# Fitting a minibinder to a GNAT acetyltransferase

How can a small protein cover exposed hydrophobic side chains without stranding the polar groups among them? That is the problem posed by this site on a GNAT family N-acetyltransferase from Bacillales, where aromatic, aliphatic and charged residues lie close together. The starting binder has 76 residues and meets the site mainly through its strands and loops. All structures and changes in binding here come from prediction, not measurement.

Target sequence: MIREILVSDAEEFLNLNKKLDLETKFMLYEENERTTSIEEQAKMIDSILNSYNSTIFVSQQESNLVGYILIHGGKMNRIKHKANLVIGILNKYCNKGIGRQLFQQTEDWAKTHGLKRLELSVMAHNKSAIALYKKMGFKIEGEQKCSLIVDGQIVDEYIMGKLL

Starting binder: SRRKRRRAEEMAAAIRAAVDPDDISITESTTSGTVTVSVEFRRLTKEDVKKVKKLLKERGPFHFQQFGKILFIQVN

Here is the predicted structure of the unmutated complex.
């Protein structure tokens, strides 16, 4: 089930992100240990939902959250028409159409909230994510060489965008 | 509050001076009164994160979260 996040999802959203941190340890980094309290997570969710061009969609399976997409809209007048996306789906639930469902909900919401452009970053070697984003109509617009260092390894990233 | 907003503005200025954000903004929740500094980066390195964490530690109690290339800093 795909739905917009509620402030009451704070505990489950924190649990999801802790799991995602563990799954991506080798790919992203290990220095960002999440020490956020449930109350702090609730305040972050509240802050996002109080912005007209930002929200979070979650994928729920039974009582657990298994994926999300954060839509973070620009705050200055000249960039209020675009949003940066952050996506996380637990590995166990990849290739089950959840990514496509999250992106479809995001596009529908974005169009009704005045967004004209969506942006994201992705590790250049993450071929399955790139394939999904291309299927959702995103195009590679640039490459950031040496964007991350993960376990001593250089990781390049693509910048991808979609016009609405 | 006016005090939380001033602290947020000072933190935002310190962040701009130390790193190169793509977008930085301050929002106040009408529901909770929480003041948040959100910082977006086109490129976010470990060194950038270390610099921001140092500023937070030096300037009193802030809560810090990272989602991708976005930092959320809650002002107490």
């Amino acid at each position: 089930m795909i739905r917009e996040i509620l402030v009451s999802d704070a505990e489950e959203f924190l649990n999801l992100n802790k799991k995602l941190d563990l799954e991506t340890k080798f790919m992203l980094y290990e220095e960002n240990e999440r020490t956020t309290s449930i109350e702090e997570q609730a305040k972050m969710i509240d802050s996002i939902l109080n912005s007209y061009n930002s929200t979070i969609f979650v994928s729920q399976q039974e009582s657990n959250l298994v994926g999300y997409i954060l839509i973070h809209g620009g705050k200055m007048n000249r960039i209020k028409h675009k949003a940066n996306l952050v996506i996380g789906i637990l590995n166990k639930y990849c290739n089950k159409g959840i990514g496509r469902q999250l992106f479809q909900q995001t596009e529908d919401w974005a169009k009704t909230h005045g967004l004209k452009r969506l942006e994201l970053s992705v590790m250049a070697h993450n071929k399955s994510a790139i394939a999904l984003y291309k299927k959702m109509g995103f195009k590679i617009e640039g490459e950031q060489k040496c964007s991350l260092i993960v376990d001593g390894q250089i990781v390049d990233e693509y910048i991808m965008g979609k016009l609405l | 509050s006016r005090r939380k907003r001033r602290r947020a503005e000072e933190m935002a200025a310190a962040i701009r001076a130390a790193v190169d954000p793509d977008d930085i903004s301050i929002t106040e929740s009408t529901t909770s009164g929480t003041v948040t500094v959100s910082v977006e980066f086109r490129r976010l390195t470990k060194e950038d994160v270390k610099k921001v964490k140092k500023l937070l530690k030096e300037r009193g109690p802030f809560h810090f979260q990272q989602f991708g290339k976005i930092l959320f800093i809650q002002v107490n």

Each step mutates the reference, meaning the best binder so far, initially the starting design. Residues belong to the binder unless identified as the target's.

## Step 1

Problem: What follows from changing arginine 43 to methionine and phenylalanine 67 to leucine?

Solution: A predicted loss of binding. Loop residue 43 gives up its hydrogen bond to the backbone of target Cys146. On strand 3, the smaller Leu67 still meets target Phe13, Met44 and Leu70 but misses target Tyr68, probably underfilling this hydrophobic pocket.

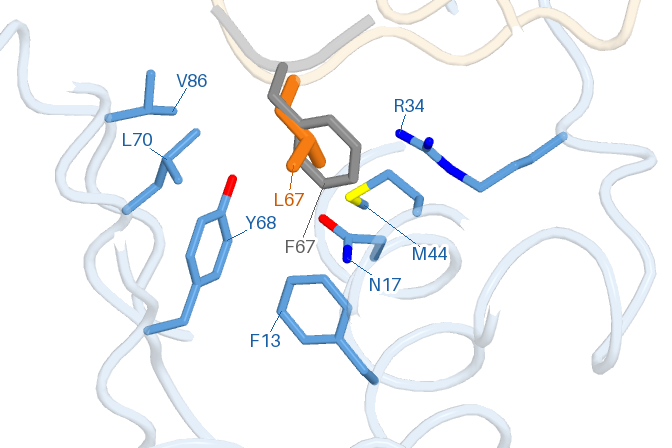
Phenylalanine 67 (gray, old) to leucine (orange, new), with target residues including Phe13, Met44 and Tyr68 in blue. Dashes in these pictures mark polar contacts in a single prediction; the text goes by what most predictions agree on, which may be fewer bonds.

## Step 2

Problem: How does binding respond to glutamine 66 to asparagine and lysine 69 to phenylalanine?

Solution: The variant is expected to be a far weaker binder. Loop residue Lys69 forms a salt bridge with target Glu157 and hydrogen bonds with target Ser121 and Gln144, none of which phenylalanine can supply. A new backbone hydrogen bond from Asn66 to target Arg34 apparently cannot compensate.

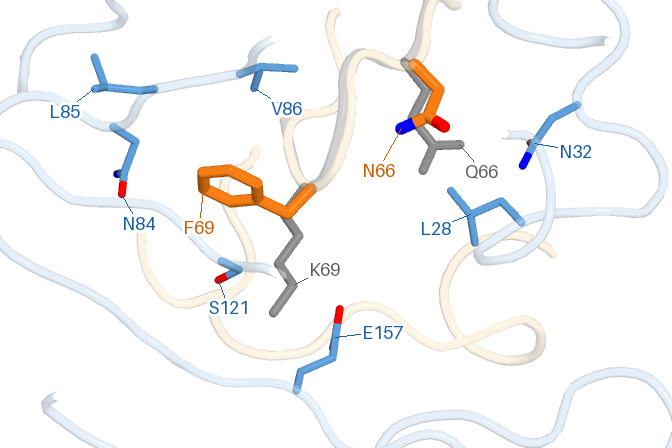
Lysine 69 to phenylalanine and glutamine 66 to asparagine, with target Leu28, Ser121 and Glu157.

## Step 3

Problem: What comes of threonine 36 to aspartate, arginine 43 to asparagine and phenylalanine 67 to tyrosine?

Solution: This design is predicted to bind more weakly. Asp36 keeps the hydrogen bond to target Ser47, while Tyr67 adds one to target Gln41 but leaves target Tyr68. Asn43 loses target Cys146 and Ser147. That loss, or the added negative charge, may be responsible.

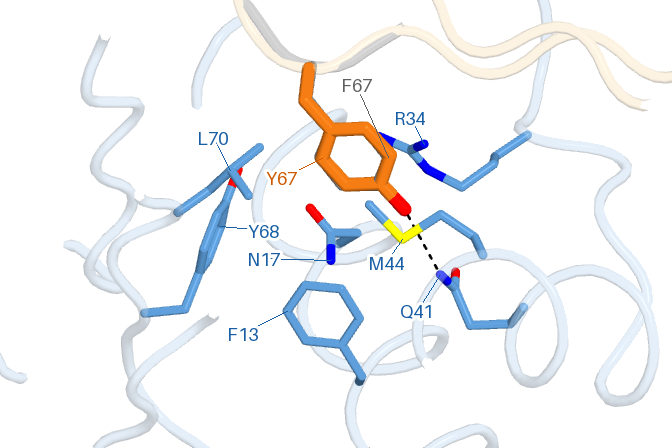
Phenylalanine 67 to tyrosine, with target Phe13, Gln41 and Met44.

## Step 4

Problem: What is the effect of histidine 63 to tyrosine, glutamine 66 to valine and phenylalanine 72 to leucine?

Solution: A weaker binder is expected. Val66 gains contact with target Leu28 and Tyr29, but Tyr63 lacks histidine's hydrogen bond to target Glu40. On strand 4, Phe72 spans target Met44, Ile48, Leu70 and His72, whereas leucine misses target Leu70, suggesting that the broad ring fits better.

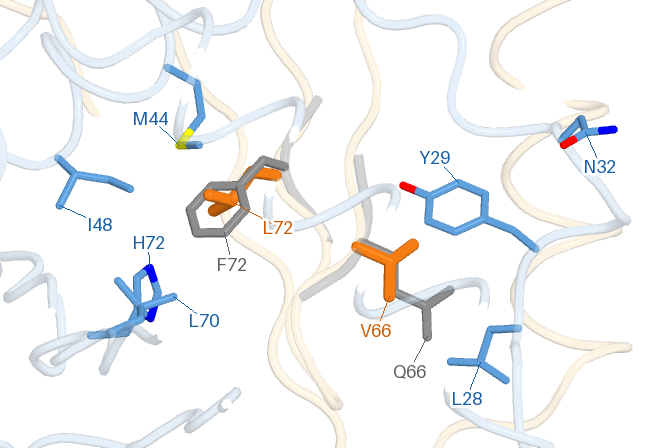
Phenylalanine 72 to leucine and glutamine 66 to valine, with target Tyr29, Met44 and Leu70.

## Step 5

Problem: On strand 1, what do serine 25 to proline and serine 29 to glutamine do?

Solution: They bring a large predicted loss. Position 25 leaves target Lys75, position 29 loses its hydrogen bond to target Asp46, and Thr30 loses both bonds to target Asn50. Proline may distort the strand, and glutamine may be too long to replace serine.

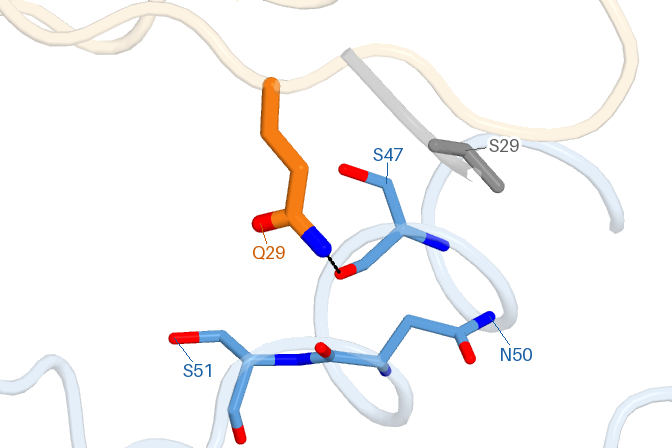
Serine 29 to glutamine, with the old binder overlaid on the new pose near target Ser47 and Asn50.

## Step 6

Problem: How do threonine 36 to isoleucine, arginine 42 to glutamine and glutamine 66 to asparagine fare?

Solution: Predicted binding is about unchanged, so the reference stays. Ile36 trades a hydrogen bond for packing against target Met44 and Ser47. Gln42 removes a positive charge near target Lys82, a likely benefit perhaps offset by hydrogen bonds lost at Thr30 and Gln74.

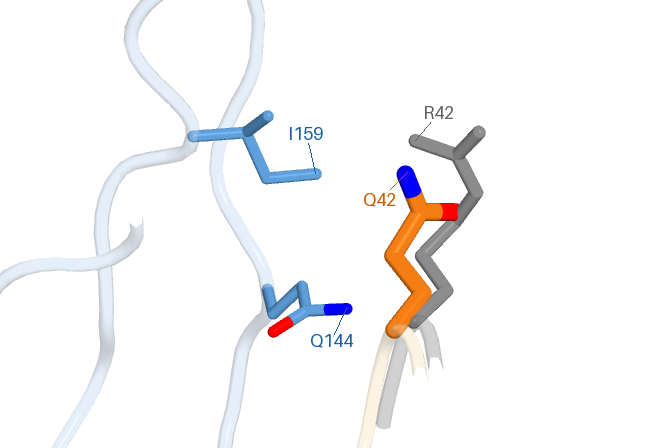
Arginine 42 to glutamine, with target Gln144 and Ile159.

## Step 7

Problem: What results from leucine 44 to serine, valine 49 to alanine and glutamine 65 to arginine?

Solution: The predicted loss is large, and the binder cannot be placed reliably. In the reference, Gln65 lies against target Thr36 and Met44 and hydrogen-bonds to target Gln41. Arginine may not fit there, or shrinking two hydrophobic residues with little target contact may loosen the binder's fold.

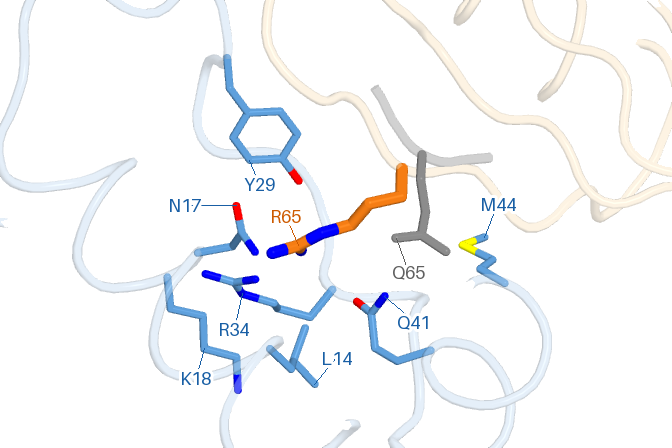
Glutamine 65 to arginine, with target Arg34, Gln41 and Met44.

## Step 8

Problem: What follows from aspartate 23 to glutamate, lysine 46 to proline and phenylalanine 67 to tyrosine?

Solution: A predicted gain, and all three mutations enter the reference. Asp23 only rests against target Ile79, while the longer Glu23 also hydrogen-bonds to the backbone of target Lys75 and Met76. In helix 2, position 46 switches from target Glu31 to Tyr29. Tyr67 keeps the ring's packing and adds a hydrogen bond to target Gln41. Tyrosine also appears in step 3, so it does not guarantee a gain.

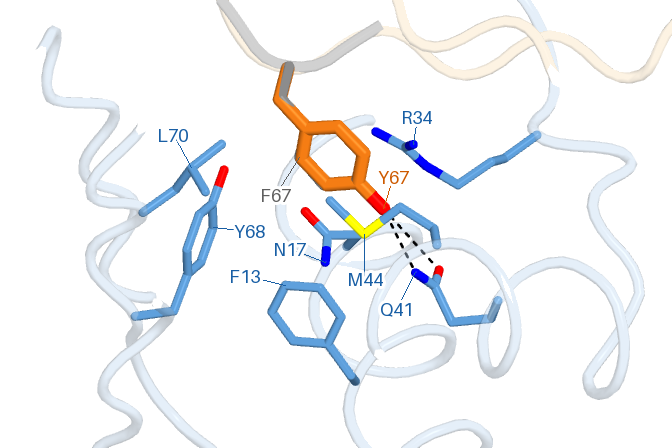
Phenylalanine 67 to tyrosine, with target Phe13, Gln41 and Tyr68.

## Step 9

Problem: How does binding respond to threonine 36 to glycine, proline 46 to glutamine and phenylalanine 72 to isoleucine?

Solution: The variant is predicted to bind more weakly. Gly36 has no hydroxyl for target Ser47, Gln46 leaves target Tyr29, and Ile72 retains only target Met44. As in step 4, an aliphatic residue seems a poor substitute for the ring.

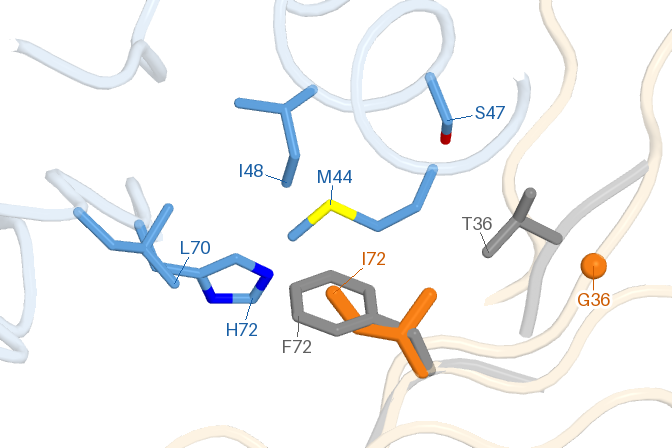
Phenylalanine 72 to isoleucine and threonine 36 to glycine, with target Met44, Ser47 and Ile48.

## Step 10

Problem: What do proline 46 to arginine and tyrosine 67 to phenylalanine do?

Solution: Little change is predicted, and the reference stands. Arg46 lies against target Leu28 and Tyr29, while Phe67 occupies the pocket without bonding to target Gln41. Neither proline nor the hydroxyl seems essential, which points indirectly to Glu23 in step 8.

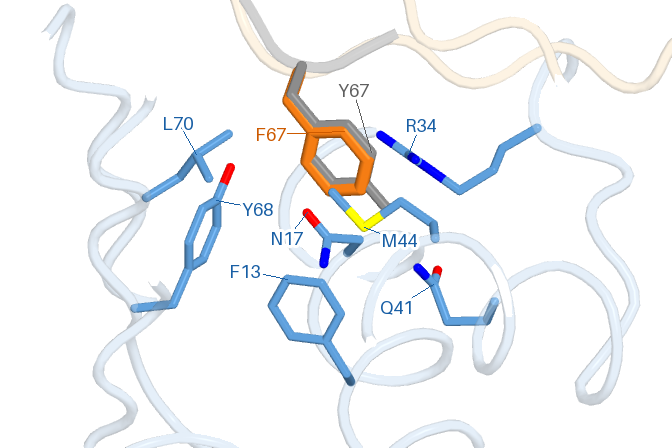
Tyrosine 67 to phenylalanine, with target Phe13, Asn17 and Gln41.

## Step 11

Problem: What comes of glutamate 28 to aspartate, glutamine 66 to phenylalanine and isoleucine 70 to phenylalanine?

Solution: A much weaker binder is expected. Phe66 engages target Tyr29, and Phe70 adds target Asn84 to its neighbors. However, Asp28 makes no lasting contact, and Thr30 and Thr31 lose their hydrogen bonds to target Asn50. The extra bulk may prevent that loop from seating.

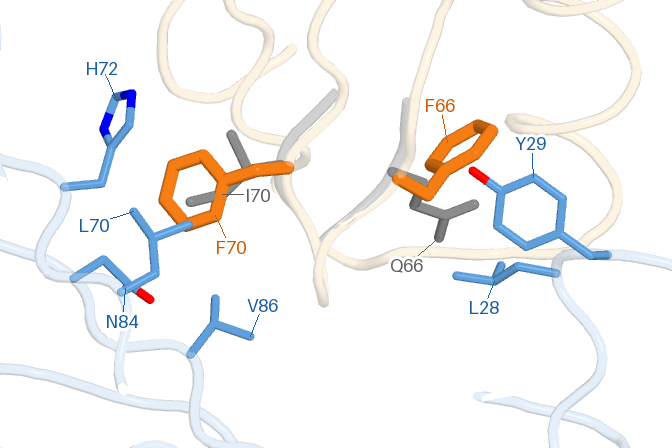
Isoleucine 70 to phenylalanine and glutamine 66 to phenylalanine, with target Tyr29, His72 and Val86.

## Step 12

Problem: How do leucine 44 to alanine and tyrosine 67 to methionine fare?

Solution: They give a predicted loss. Position 44 loses a backbone hydrogen bond to target Tyr29. Met67 reaches the same hydrophobic residues as tyrosine but does not bond to target Gln41. Since step 10 tolerates losing that bond, the missing rigid ring may matter more.

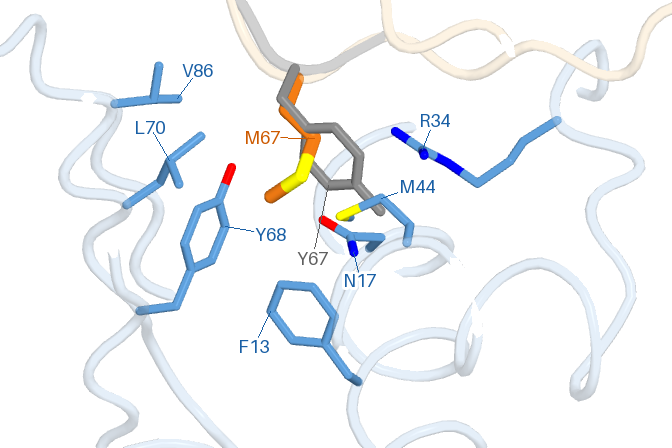
Tyrosine 67 to methionine, with target Phe13, Met44 and Leu70.

## Step 13

Problem: What results from glutamate 40 to isoleucine, tyrosine 67 to tryptophan and glycine 68 to leucine?

Solution: The design is predicted to bind far more weakly, with no dependable model of the complex. Glu40 had hydrogen-bonded to target His72, and Gly68 had only grazed target Val86. Enlarging both positions 67 and 68 may crowd the pocket or strain the loop.

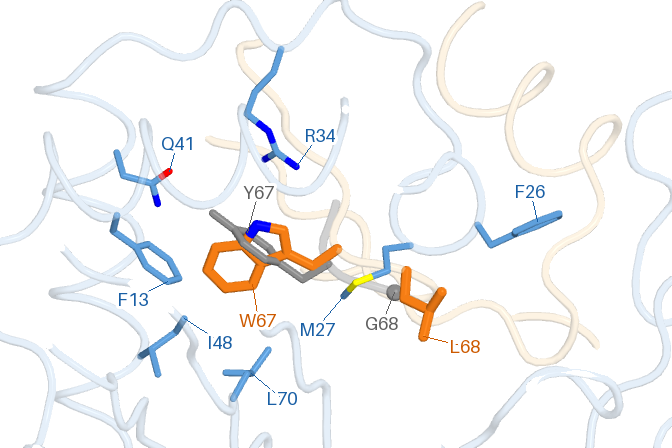
Tyrosine 67 to tryptophan and glycine 68 to leucine, with target Phe13, Phe26 and Leu70.

## Step 14

Problem: What is the effect of glutamate 40 to isoleucine and phenylalanine 64 to leucine?

Solution: This variant is expected to be a stronger binder and becomes the reference. On strand 2, Ile40 rests against target His72 without the former hydrogen bond, possibly avoiding the cost of burying a charge. Leu64 makes no lasting contact, but nearby His63 gains a hydrogen bond to target Thr36, and Gln66 settles against target Tyr29. Either mutation could be responsible, and Ile40 now looks an unlikely culprit in step 13.

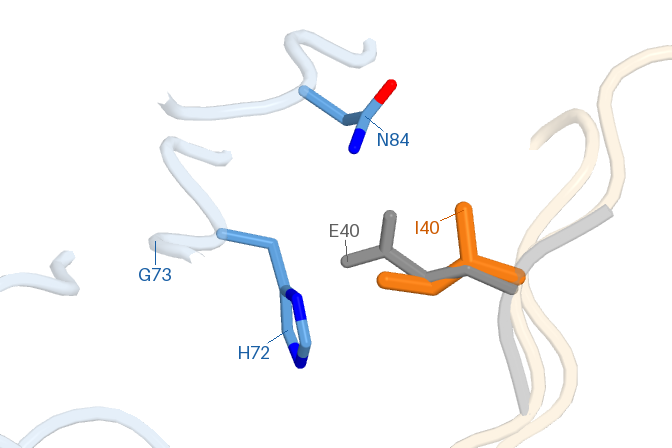
Glutamate 40 to isoleucine, with target His72, Gly73 and Asn84.

## Step 15

Problem: What follows from serine 29 to proline, arginine 43 to isoleucine and leucine 44 to asparagine?

Solution: A large predicted loss, with the binder shifting position. Pro29 loses the hydrogen bond to target Asp46, Thr30 releases target Asn50, and Ile43 loses the backbone of target Cys146 and Ser147. Asn44 gains a backbone hydrogen bond to target Gln144, apparently too little to replace these polar anchors.

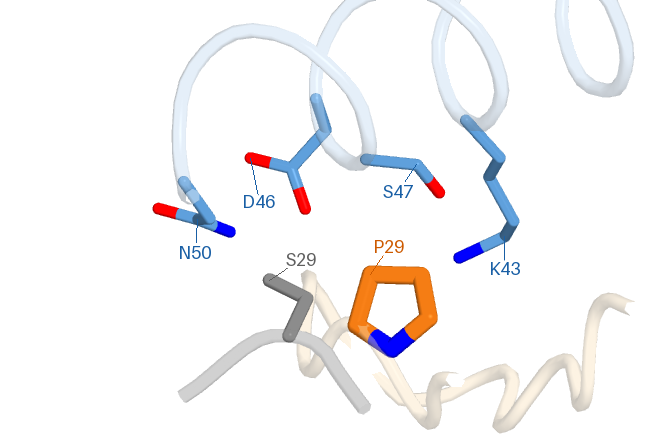
Serine 29 to proline, with target Lys43, Asp46 and Asn50.

## Step 16

Problem: What do leucine 64 to isoleucine and glycine 68 to serine do?

Solution: Predicted binding stays about level, and neither is kept. Ile64 only brushes target Tyr29, while Ser68 makes fuller contact with target Val86 than glycine does. The loop seems to have room for a small side chain.

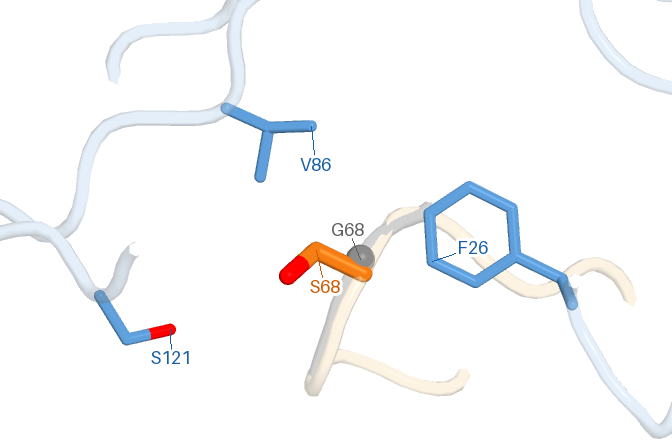
Glycine 68 to serine, with target Phe26, Val86 and Ser121.

## Step 17

Problem: How does binding respond to histidine 63 to isoleucine and glutamine 66 to valine?

Solution: No clear change is predicted, so the reference holds. Val66 keeps the contact with target Tyr29. Ile63 loses hydrogen bonds to target Thr36 and Glu40, and Arg42 and Arg43 also lose bonds. Relief of the repulsion between Arg42 and target Lys82 may compensate, though the contacts do not fully explain the tie.

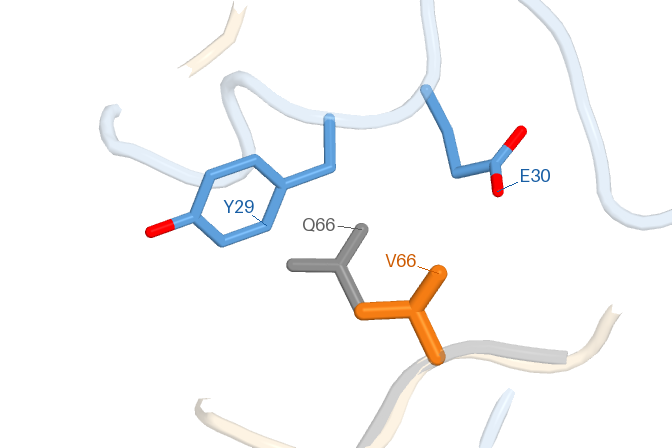
Glutamine 66 to valine, with target Tyr29 and Glu30.

## Step 18

Problem: What comes of threonine 31 to glutamine, leucine 44 to tyrosine and proline 46 to isoleucine?

Solution: The variant is expected to be a weaker binder. Tyr44 and Ile46 both reach target Leu28, but Gln31 loses the hydrogen bond to target Asn50, and Arg43 leaves target Ser147. The new packing seems worth less than those polar contacts.

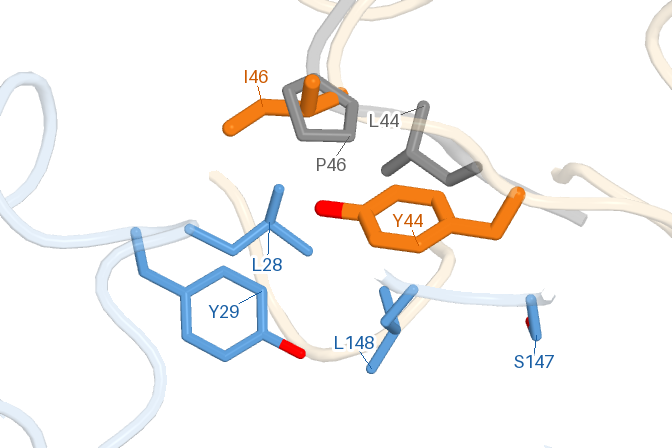
Leucine 44 to tyrosine and proline 46 to isoleucine, with target Leu28, Ser147 and Leu148.

## What this target wants from a binder

The best design is that of step 14, which is predicted to bind more tightly than the start. It carries Glu23, Pro46 and Tyr67 from step 8, plus Ile40 and Leu64.

Final binder: SRRKRRRAEEMAAAIRAAVDPDEISITESTTSGTVTVSVIFRRLTPEDVKKVKKLLKERGPFHLQQYGKILFIQVN

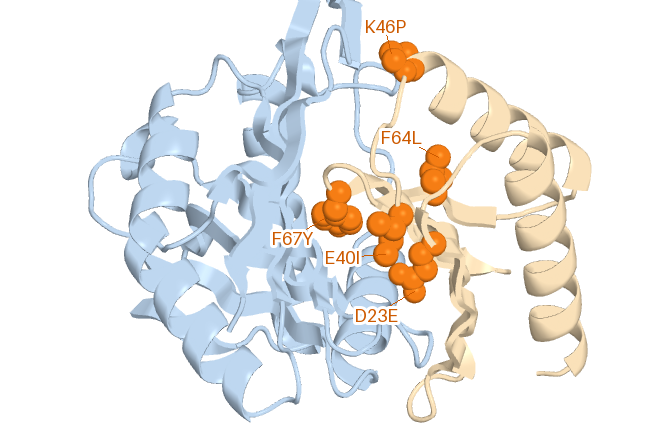
The final complex, with the target pale blue, the binder pale orange and the mutated side chains as orange spheres.

Because the mutations come in groups, preferences at single positions are inferences. The predictions favor a hydrophobic center, with phenylalanine or tyrosine at binder position 67, Phe72 and Ile70 covering target Phe13, Met44, Ile48, Leu70 and His72. Isoleucine at 40 suits the edge of this patch.

Around that center, they favor polar side chains of the proper reach: Glu23 for the backbone of target Lys75, Ser29 for target Asp46, Thr30 and Thr31 for target Asn50, Arg43 for the backbone of target Cys146 and Ser147, Gln65 for target Gln41, and Lys69 for target Glu157. Binder positions 46, 64 and 66 appear more forgiving.

The predictions argue against proline in strand 1, nonaromatic residues at 67 or 72, and bulky hydrophobic additions from 67 to 70. They also disfavor gaining packing at the expense of the loop at 30 and 31, since every variant modelled without either of Thr30's hydrogen bonds to target Asn50 shows a large predicted loss.